The surface this binder covers on an actinomycete acylphosphatase centres on a glycine-rich loop with exposed backbone. The loop runs into a helix bearing an arginine and two tryptophans, and beside it lies a second loop containing histidine and proline. The binder is a helical miniprotein of 92 residues.

Target sequence: MRARGSSVLSRGTAVSSRAGQQCPLARDSSSLENVPVPDAACVAKVRGRVQGVGFRWWTRDQLSRLGLTGSARNLDDGSVEVVAHGDPAAIERLLAALRGPHTPGRVDSVEVTRIPG

Starting binder: GEKVLNKIKEIYLTSKSEEEIVKRLKKYLRKNPGLLSKEDMKEIRKEIRKEVKKSGKKPKDIFLEAMDILFYPFYKKFGEEMYRKLFDFVDQ

Predicted starting complex, target first:
Amino acid sequence: MRARGSSVLSRGTAVSSRAGQQCPLARDSSSLENVPVPDAACVAKVRGRVQGVGFRWWTRDQLSRLGLTGSARNLDDGSVEVVAHGDPAAIERLLAALRGPHTPGRVDSVEVTRIPG
Amino acid sequence: GEKVLNKIKEIYLTSKSEEEIVKRLKKYLRKNPGLLSKEDMKEIRKEIRKEVKKSGKKPKDIFLEAMDILFYPFYKKFGEEMYRKLFDFVDQ
């Protein structure tokens, strides 16, 4: 199992399977305590031909489809700021979609800042 | 297809302002209902009106919002190939 986004990967050493079958995408190499996986957040700055091309509406649709909350807004330098909050795996899928071939416009780069939770 | 793209291209090339482009595209889409569904047109009108009413924004920002609202229904309704043709025209 596992992840990135937020990490705990210490390396596969362990220990219990967190955590249930349902569960948990939780990994559990940690023996300290059983902690639910918290929501994550990110800010992505998307550069390219992304303003006035349908990109923000597409992004909002992606957020909704992935069960995330967030926003997409135009910045003065021509980029779009995407904010996302929710399930870490869904955030990684959003970021993959932003870099994928199906965006409106033309995405040249995606700079991501993950917000500590 | 090609006739729609040529008309949109004509509108972009012969309009004197971004506001005129938006008005002419809305008129063209209303007169040619096969391009977008009635539900799509209602959504587009609603979002344009909402952004205009909320406008403390500069004219550039209003134009960008209007273009987003027009482009995304093309993406959803007509698929990525048709969207790409429109995008390539506009991005010149």

All structures and outcomes here are computed, not measured, with binding changes reflecting how a structure prediction model rates each variant's interface.

At the start, the binder's fourth helix lies along the glycine-rich loop. Its Asp68 hydrogen bonds to the backbone of target Gly52, Val53 and Gly54, while its Tyr72 rests against target Trp57 and Trp58. The fifth helix reaches the target's His102 loop and Arg49. Each mutant is made from, and compared with, the best design so far.

With p.Leu64Asn/p.Phe71Met, the predicted complex seems more tightly bound. Both changes sit in the fourth helix. Leu64 lay against target Gln51, whereas Asn64 meets Gly52. Phe71 covered target Gly52 and Val53, and the flexible methionine keeps only Val53. A small polar side chain may suit the loop's exposed edge, though either change could be responsible. Both are carried forward.

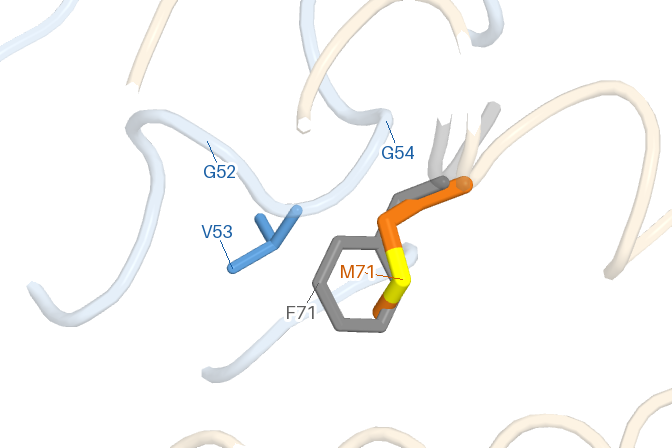
The p.Phe71Met change near target Gly52, Val53 and Gly54, with the old binder laid onto the new pose, the old side chain gray, the new one orange and target residues blue. Each close-up shows one of several predicted models, with close polar atoms joined by dashes; the text counts only contacts that most of the models share.

The likely effect of p.Tyr83Met/p.Arg84Leu is that predicted binding gets much weaker. In the fifth helix, Tyr83 hydrogen bonded to the backbone of target Val53 and Gly105 and leaned on Pro104, while Arg84 bonded to the backbone of Thr103 and Gly105. Neither replacement side chain can form such bonds, which may be why the model cannot place this binder reliably.

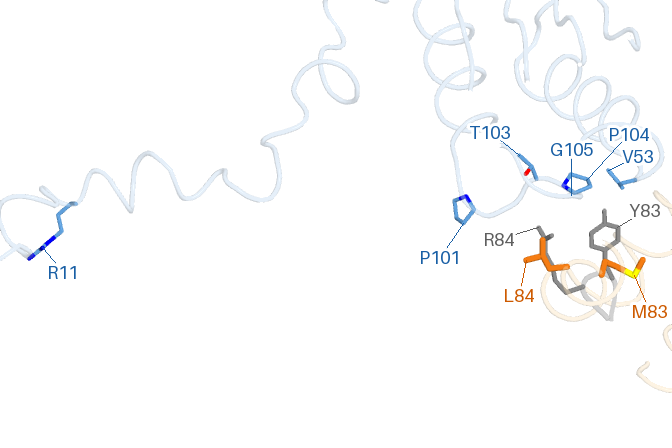
The p.Tyr83Met/p.Arg84Leu changes near target Val53, Thr103, Pro104 and Gly105.

The modelled interaction between the target and the p.Ile62Leu/p.Ala66Thr mutant benefits greatly. Neither position, one in a loop and one in the fourth helix, makes lasting target contact before or after. Elsewhere, binder Glu51 takes over from Glu65 in a salt bridge with target Arg56, and Asn64 gains a hydrogen bond to target Gln51. Less favorably, binder Lys54 nears the like-charged target Arg60, Met71 leaves Val53, and Tyr83 loses its bond to Gly105. The changes may adjust how the helices sit, and both are kept.

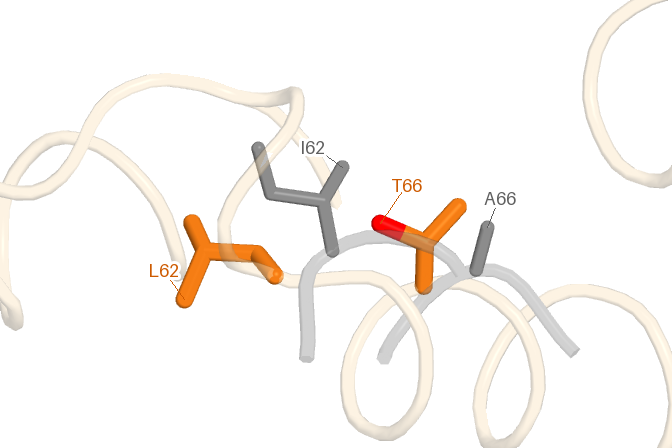
The p.Ile62Leu/p.Ala66Thr changes, with no target residue close enough to draw.

In the prediction, p.Met67Glu/p.Tyr75Thr appears highly detrimental to binding, and no dependable pose emerges. Met67 lay against target Gly52, where glutamate may put a charge without a partner. Further along the fourth helix, Tyr75 touched target Trp58 and Pro104 and hydrogen bonded to the His102 backbone. Threonine also has a hydroxyl but is probably too short to span that gap.

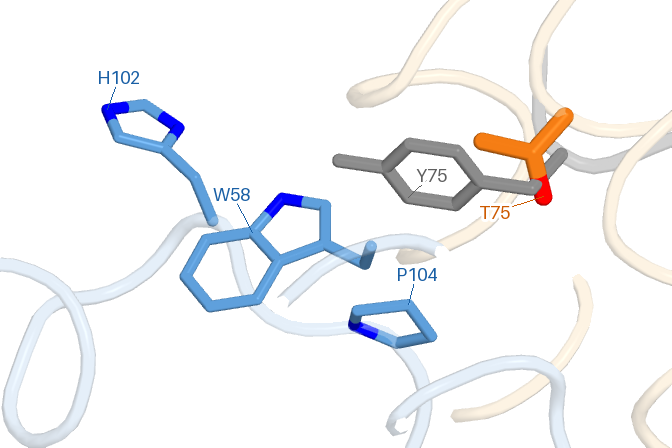
The p.Tyr75Thr change, laid onto the earlier design's pose, near target Trp58, His102 and Pro104.

For p.Arg84Tyr/p.Val90Lys, the predicted outcome is a large loss of affinity. Arg84, by now hydrogen bonded to the backbone of target Pro101, gives way to a tyrosine that finds no lasting partner. Position 90, also in the fifth helix, stays off the interface, but binder Glu80 loses its hold on target His102. Arginine's long, flexible hydrogen bond donor may help secure this whole loop.

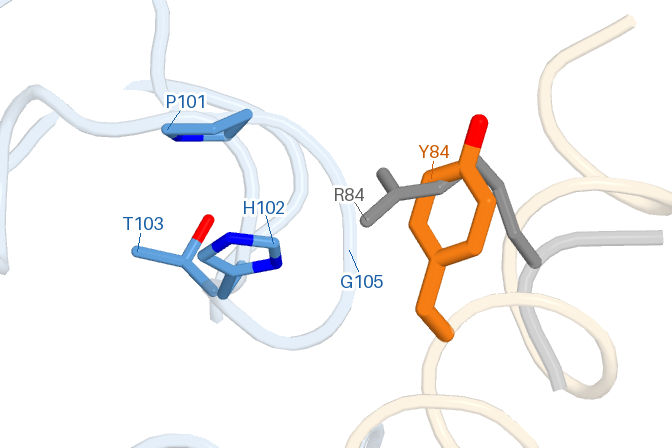
The p.Arg84Tyr change near target Pro101, His102, Thr103 and Gly105.

In terms of predicted binding to the target, p.Glu47His/p.Glu80Lys presumably makes the binder far inferior to the best design so far. Glu47, in the third helix, rested against target Trp57, and Glu80 touched and hydrogen bonded to target His102. Lysine reverses the charge and cannot accept a hydrogen bond from histidine. That is a plausible cause, but the mutant's placement is too uncertain to show new contacts.

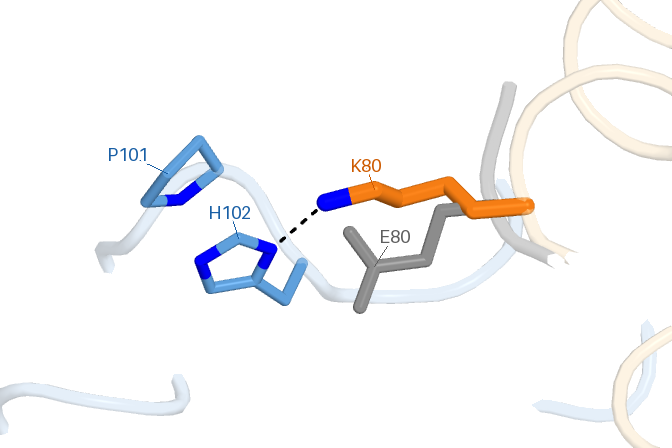
The p.Glu80Lys change near target Pro101 and His102.

With p.Tyr72Met/p.Glu80Leu, the modelled complex seems much more loosely bound and has no trustworthy arrangement. The Tyr72 ring sat among target Gly54, Trp57, Trp58 and Asp61, with a hydrogen bond to Asp61. Methionine offers neither a flat face nor a hydroxyl, and leucine cannot reproduce the bond from Glu80 to target His102. Hydrophobic bulk alone seems insufficient for this pair of sites.

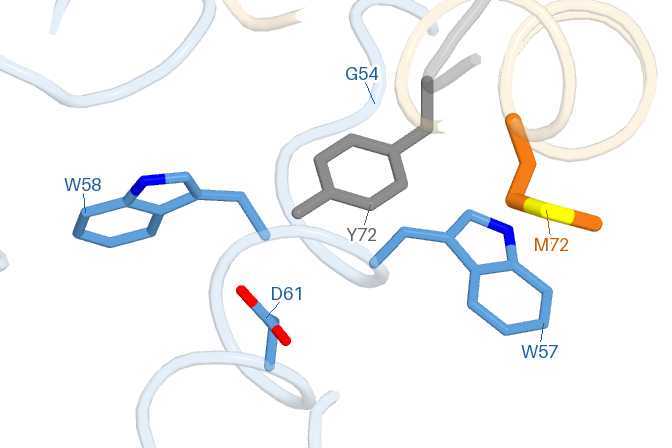
The p.Tyr72Met change near target Gly54, Trp57, Trp58 and Asp61.

The likely effect of p.Tyr72Gly/p.Asp91Asn is that predicted binding gets far weaker, again without a reliable pose. Glycine removes the ring that lay against the target tryptophans and tends to destabilize a helix. Near the binder's end, asparagine keeps the shape of Asp91 but lacks the charge for its salt bridge with target Arg49. Either loss could matter.

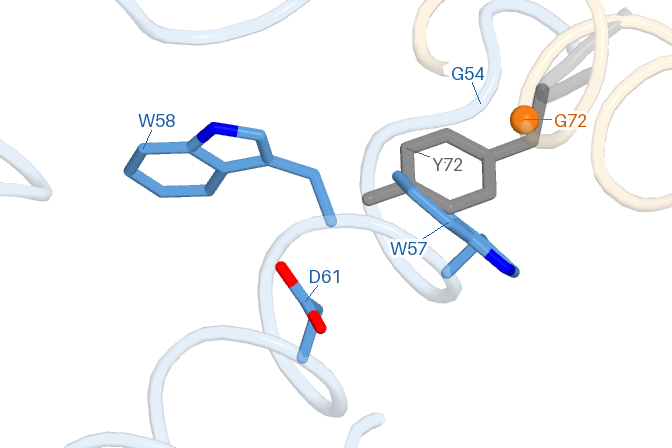
The p.Tyr72Gly change near target Gly54, Trp57, Trp58 and Asp61.

The predicted interaction between the target and the p.Glu51Leu/p.Phe87Asn mutant suffers badly, leaving its docking unresolved. Leucine in the third helix cannot keep the salt bridge from Glu51 to target Arg56. In the fifth, Phe87 covered target Arg49 and Val53, and a small polar asparagine is probably a poor partner for the valine's nonpolar surface.

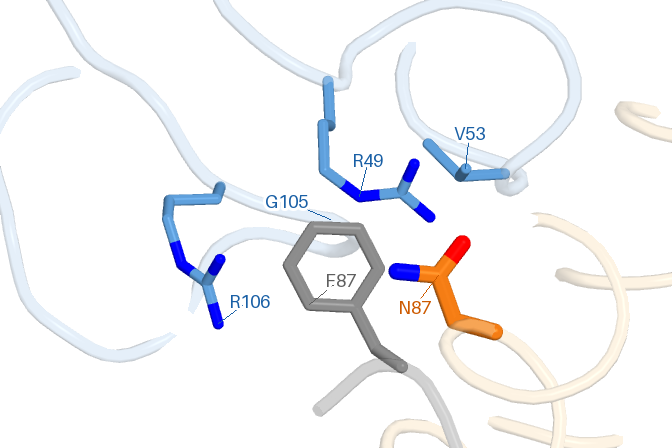
The p.Phe87Asn change near target Arg49, Val53, Gly105 and Arg106.

According to the model, p.Glu65Arg/p.Met71Ala appears very harmful to binding. Glu65 lay against target Arg56 and Asn74, making a backbone hydrogen bond with the first and a hydrogen bond with the second. An arginine here would bring positive charge close to Arg56. Met71 only grazed target Gly52, so position 65 is the likelier culprit, although there is no credible pose to confirm it.

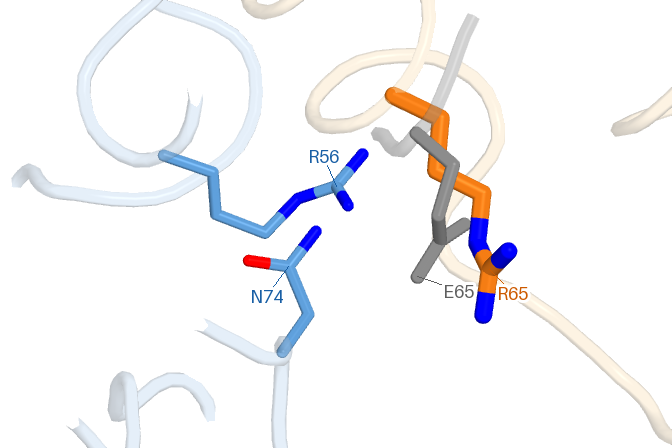
The p.Glu65Arg change, laid onto the earlier design's pose, near target Arg56 and Asn74.

For p.Glu47Ala/p.Glu65Gln, the prediction is a steep drop in affinity. Ala47 still touches target Trp57, but Gln65 merely brushes Arg56 and loses Asn74. Binder Asn64 also leaves Gly52, while Asp68 gains a bond to the Phe55 backbone and Met71 returns to Val53. Since glutamine is about the size of glutamate, negative charge may be what position 65 needs, though Glu47 loses its charge too.

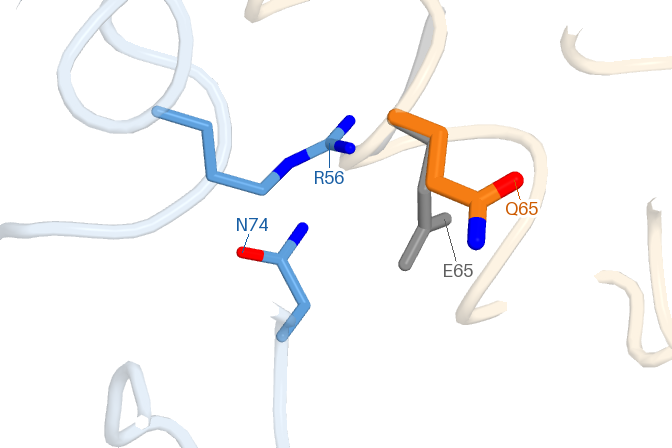
The p.Glu65Gln change near target Arg56 and Asn74.

As a partner for the target, p.Tyr75Trp/p.Asp91Trp is predicted to be inferior to the best design so far. Trp75 keeps target Pro104 but gives up Trp58 and the bond to the His102 backbone. Trp91 lies against target Arg49 and Val53, without the salt bridge. Binder Met71 regains Val53 and Tyr83 regains its Gly105 bond, yet these gains and the larger rings apparently cannot make up for what is lost.

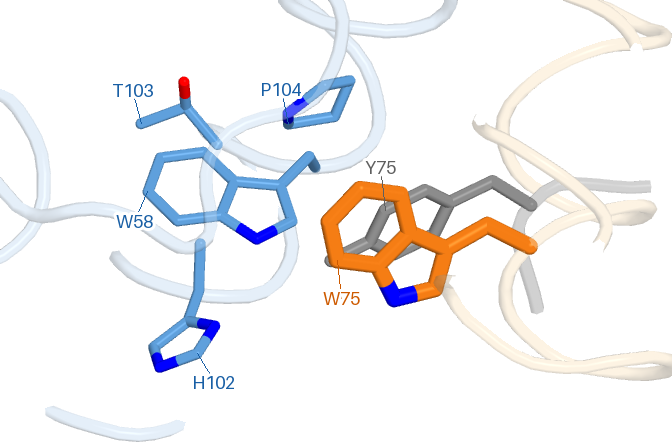
The p.Tyr75Trp change near target Trp58, His102, Thr103 and Pro104.

With p.Asp68Lys/p.Glu80Gln, the computed complex seems far more loosely bound, and the binder has no settled position. Asp68 accepted hydrogen bonds from the glycine-rich loop's backbone, paired with target Arg56 and bonded to Asn74. Backbone NH groups beside an arginine make a natural nest for an anion, and should be inhospitable to lysine. Gln80 also removes the charge facing target His102.

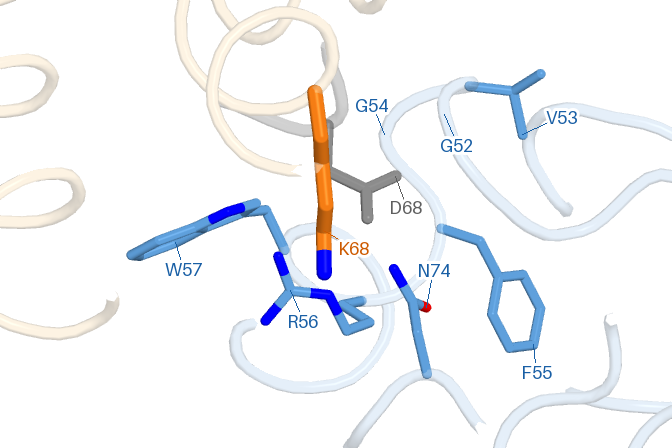
The p.Asp68Lys change, laid onto the earlier design's pose, near target Gly52, Val53, Gly54, Arg56 and Asn74.

The likely effect of p.Glu80Gln/p.Phe87Tyr is that modelled binding gets weaker. Gln80 trades target His102 for the Thr103 backbone, and binder Arg84 loses its bond to Pro101. Tyr87 still covers target Arg49 and Val53 and adds a bond to the Gly52 backbone, apparently without compensating. Because a pose survives here with Gln80, Lys68 looks like the main problem in the previous mutant.

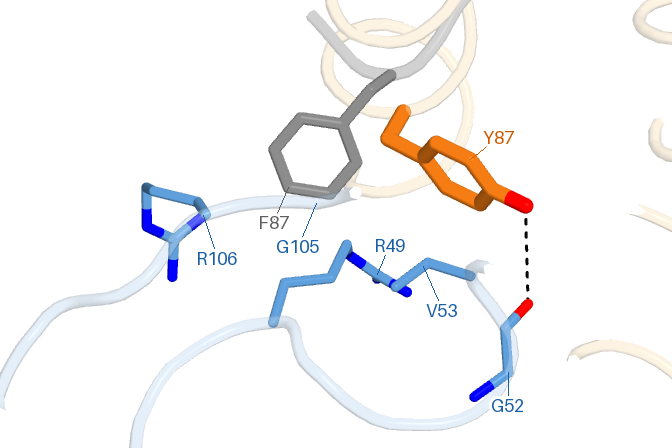
The p.Phe87Tyr change near target Arg49, Gly52 and Val53.

The interaction between the target and the p.Asn64Ala/p.Asp68Ala mutant is predicted to suffer severely. Ala64 lets go of target Gln51 and Gly52, and Ala68 retains only a touch on Gly52. The binder shifts, and its Glu51 and Glu65 lose their bonds to target Arg56. Met71 meets Val53, Tyr83 bonds to Gly105 and Lys54 moves away from Arg60, but the lost polar network seems to count for more.

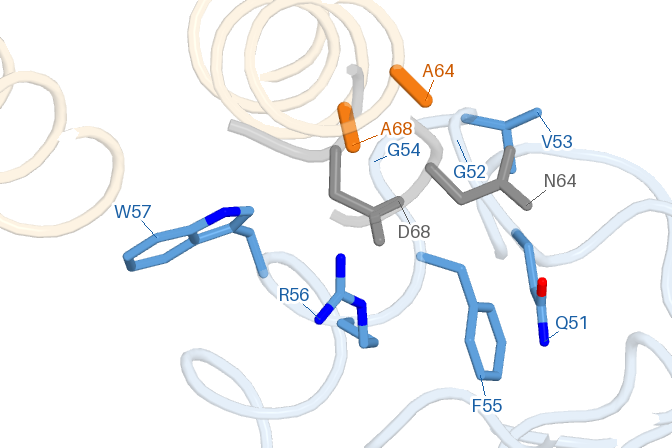
The p.Asn64Ala/p.Asp68Ala changes near target Gln51, Gly52, Val53, Gly54 and Arg56.

In the model, p.Leu35Ile/p.Phe87Leu appears beneficial to binding. Position 35 sits in a binder loop and has no persistent target contact in either form. Leu87 keeps the contact phenylalanine made with target Val53 but drops Arg49. A compact hydrophobic side chain may fit the valine better, although an indirect contribution from Ile35 is possible. Both changes are carried forward.

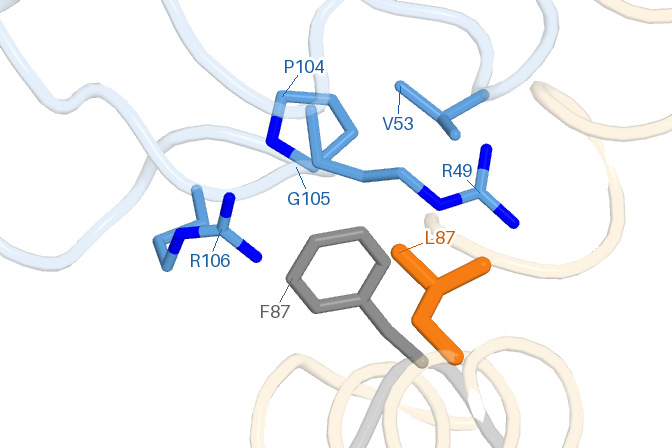
The p.Phe87Leu change near target Arg49, Val53 and Gly105.

For p.Glu18Asp/p.Phe78Gln, the expected outcome is a large loss of affinity. Neither position, in the second and fourth helices respectively, engages the target before or after. Binder Tyr72 stops nestling against target Asp61, while Met71 reaches Val53 and Leu87 reaches Gly105. These small shifts hardly explain the result, but replacing an aromatic ring with a polar group might loosen the binder's own fold.

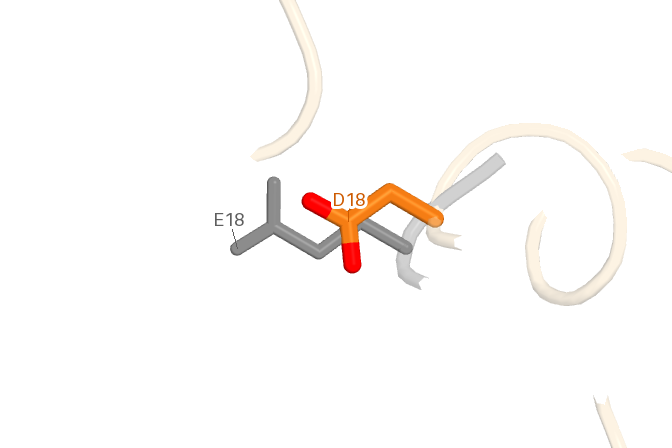
The p.Glu18Asp change, with no target residue within drawing range.

In terms of computed binding, p.Ile21Thr/p.Leu29Phe presumably leaves the binder well below the best design so far. Both positions lie in the second helix and stay clear of the target. Binder Tyr72 slips off target Gly54 and Glu80 no longer rests against His102, although Met71 and Tyr83 gain contact with Val53, and Leu87 with Gly105. Altered size and polarity may disturb the packing that supports the binding helices.

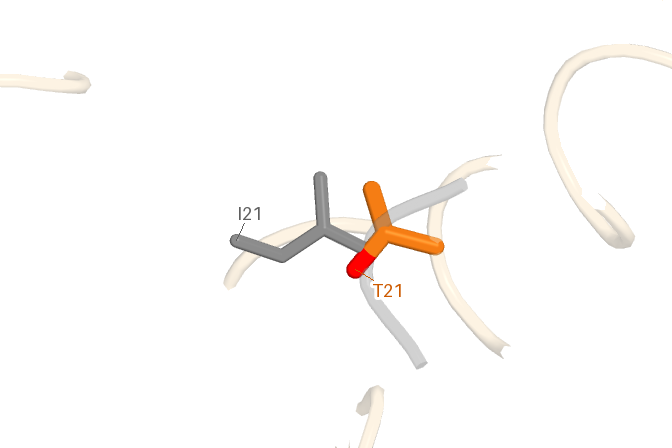
The p.Ile21Thr change, with no target residue near enough to show.

With p.Glu18Asp/p.Pro73Ala, the predicted complex seems more loosely bound. Neither site holds the target directly, yet binder Asn64 loses target Gln51, and the Arg56 salt bridge passes from Glu51 back to Glu65. Binder Glu43 also meets Trp57, and Met71 meets Val53. Pro73 may shape the fourth helix usefully, but Asp18 occurs in another mutant with a predicted loss, so the cause remains open.

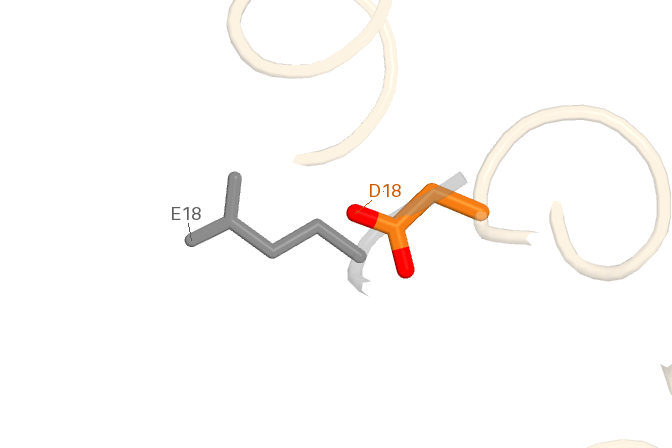
The p.Glu18Asp change, shown without target residues because none is close.

The best design overall carries p.Leu35Ile/p.Ile62Leu/p.Leu64Asn/p.Ala66Thr/p.Phe71Met/p.Phe87Leu. It is predicted to bind far better than the starting binder, with a confidently modelled interface.

Final binder: GEKVLNKIKEIYLTSKSEEEIVKRLKKYLRKNPGILSKEDMKEIRKEIRKEVKKSGKKPKDLFNETMDILMYPFYKKFGEEMYRKLLDFVDQ

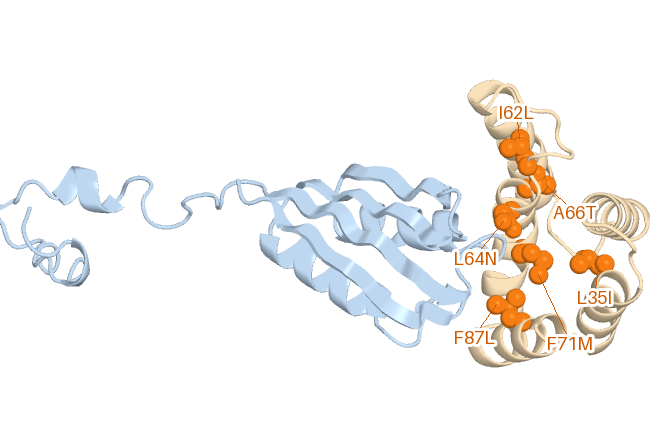
The whole final complex, with the target pale blue, the binder pale orange and side chains that differ from the start as orange spheres.

For this target, the predictions favor an aspartate at binder position 68, nested against the backbone of target Gly52, Val53 and Gly54 and paired with Arg56. Around it they favor glutamates at binder positions 51 and 65, facing target Arg56 and Asn74, and a small amide at 64 for Gln51. Tyrosines at binder positions 72, 75 and 83 combine ring contacts with hydrogen bonds across the target's tryptophans and neighboring loops. Binder Glu80 and Arg84 hold the His102 loop, a compact hydrophobe at 87 covers target Val53, and Asp91 pairs with target Arg49.

The predictions argue against neutralizing or reversing those acidic side chains, replacing the tyrosines, or trading hydrogen bonding groups for nonpolar bulk. Because the changes came in pairs, these preferences remain inferences. Positions away from the interface also deserve care, since changes there accompany both a large predicted gain and large predicted losses.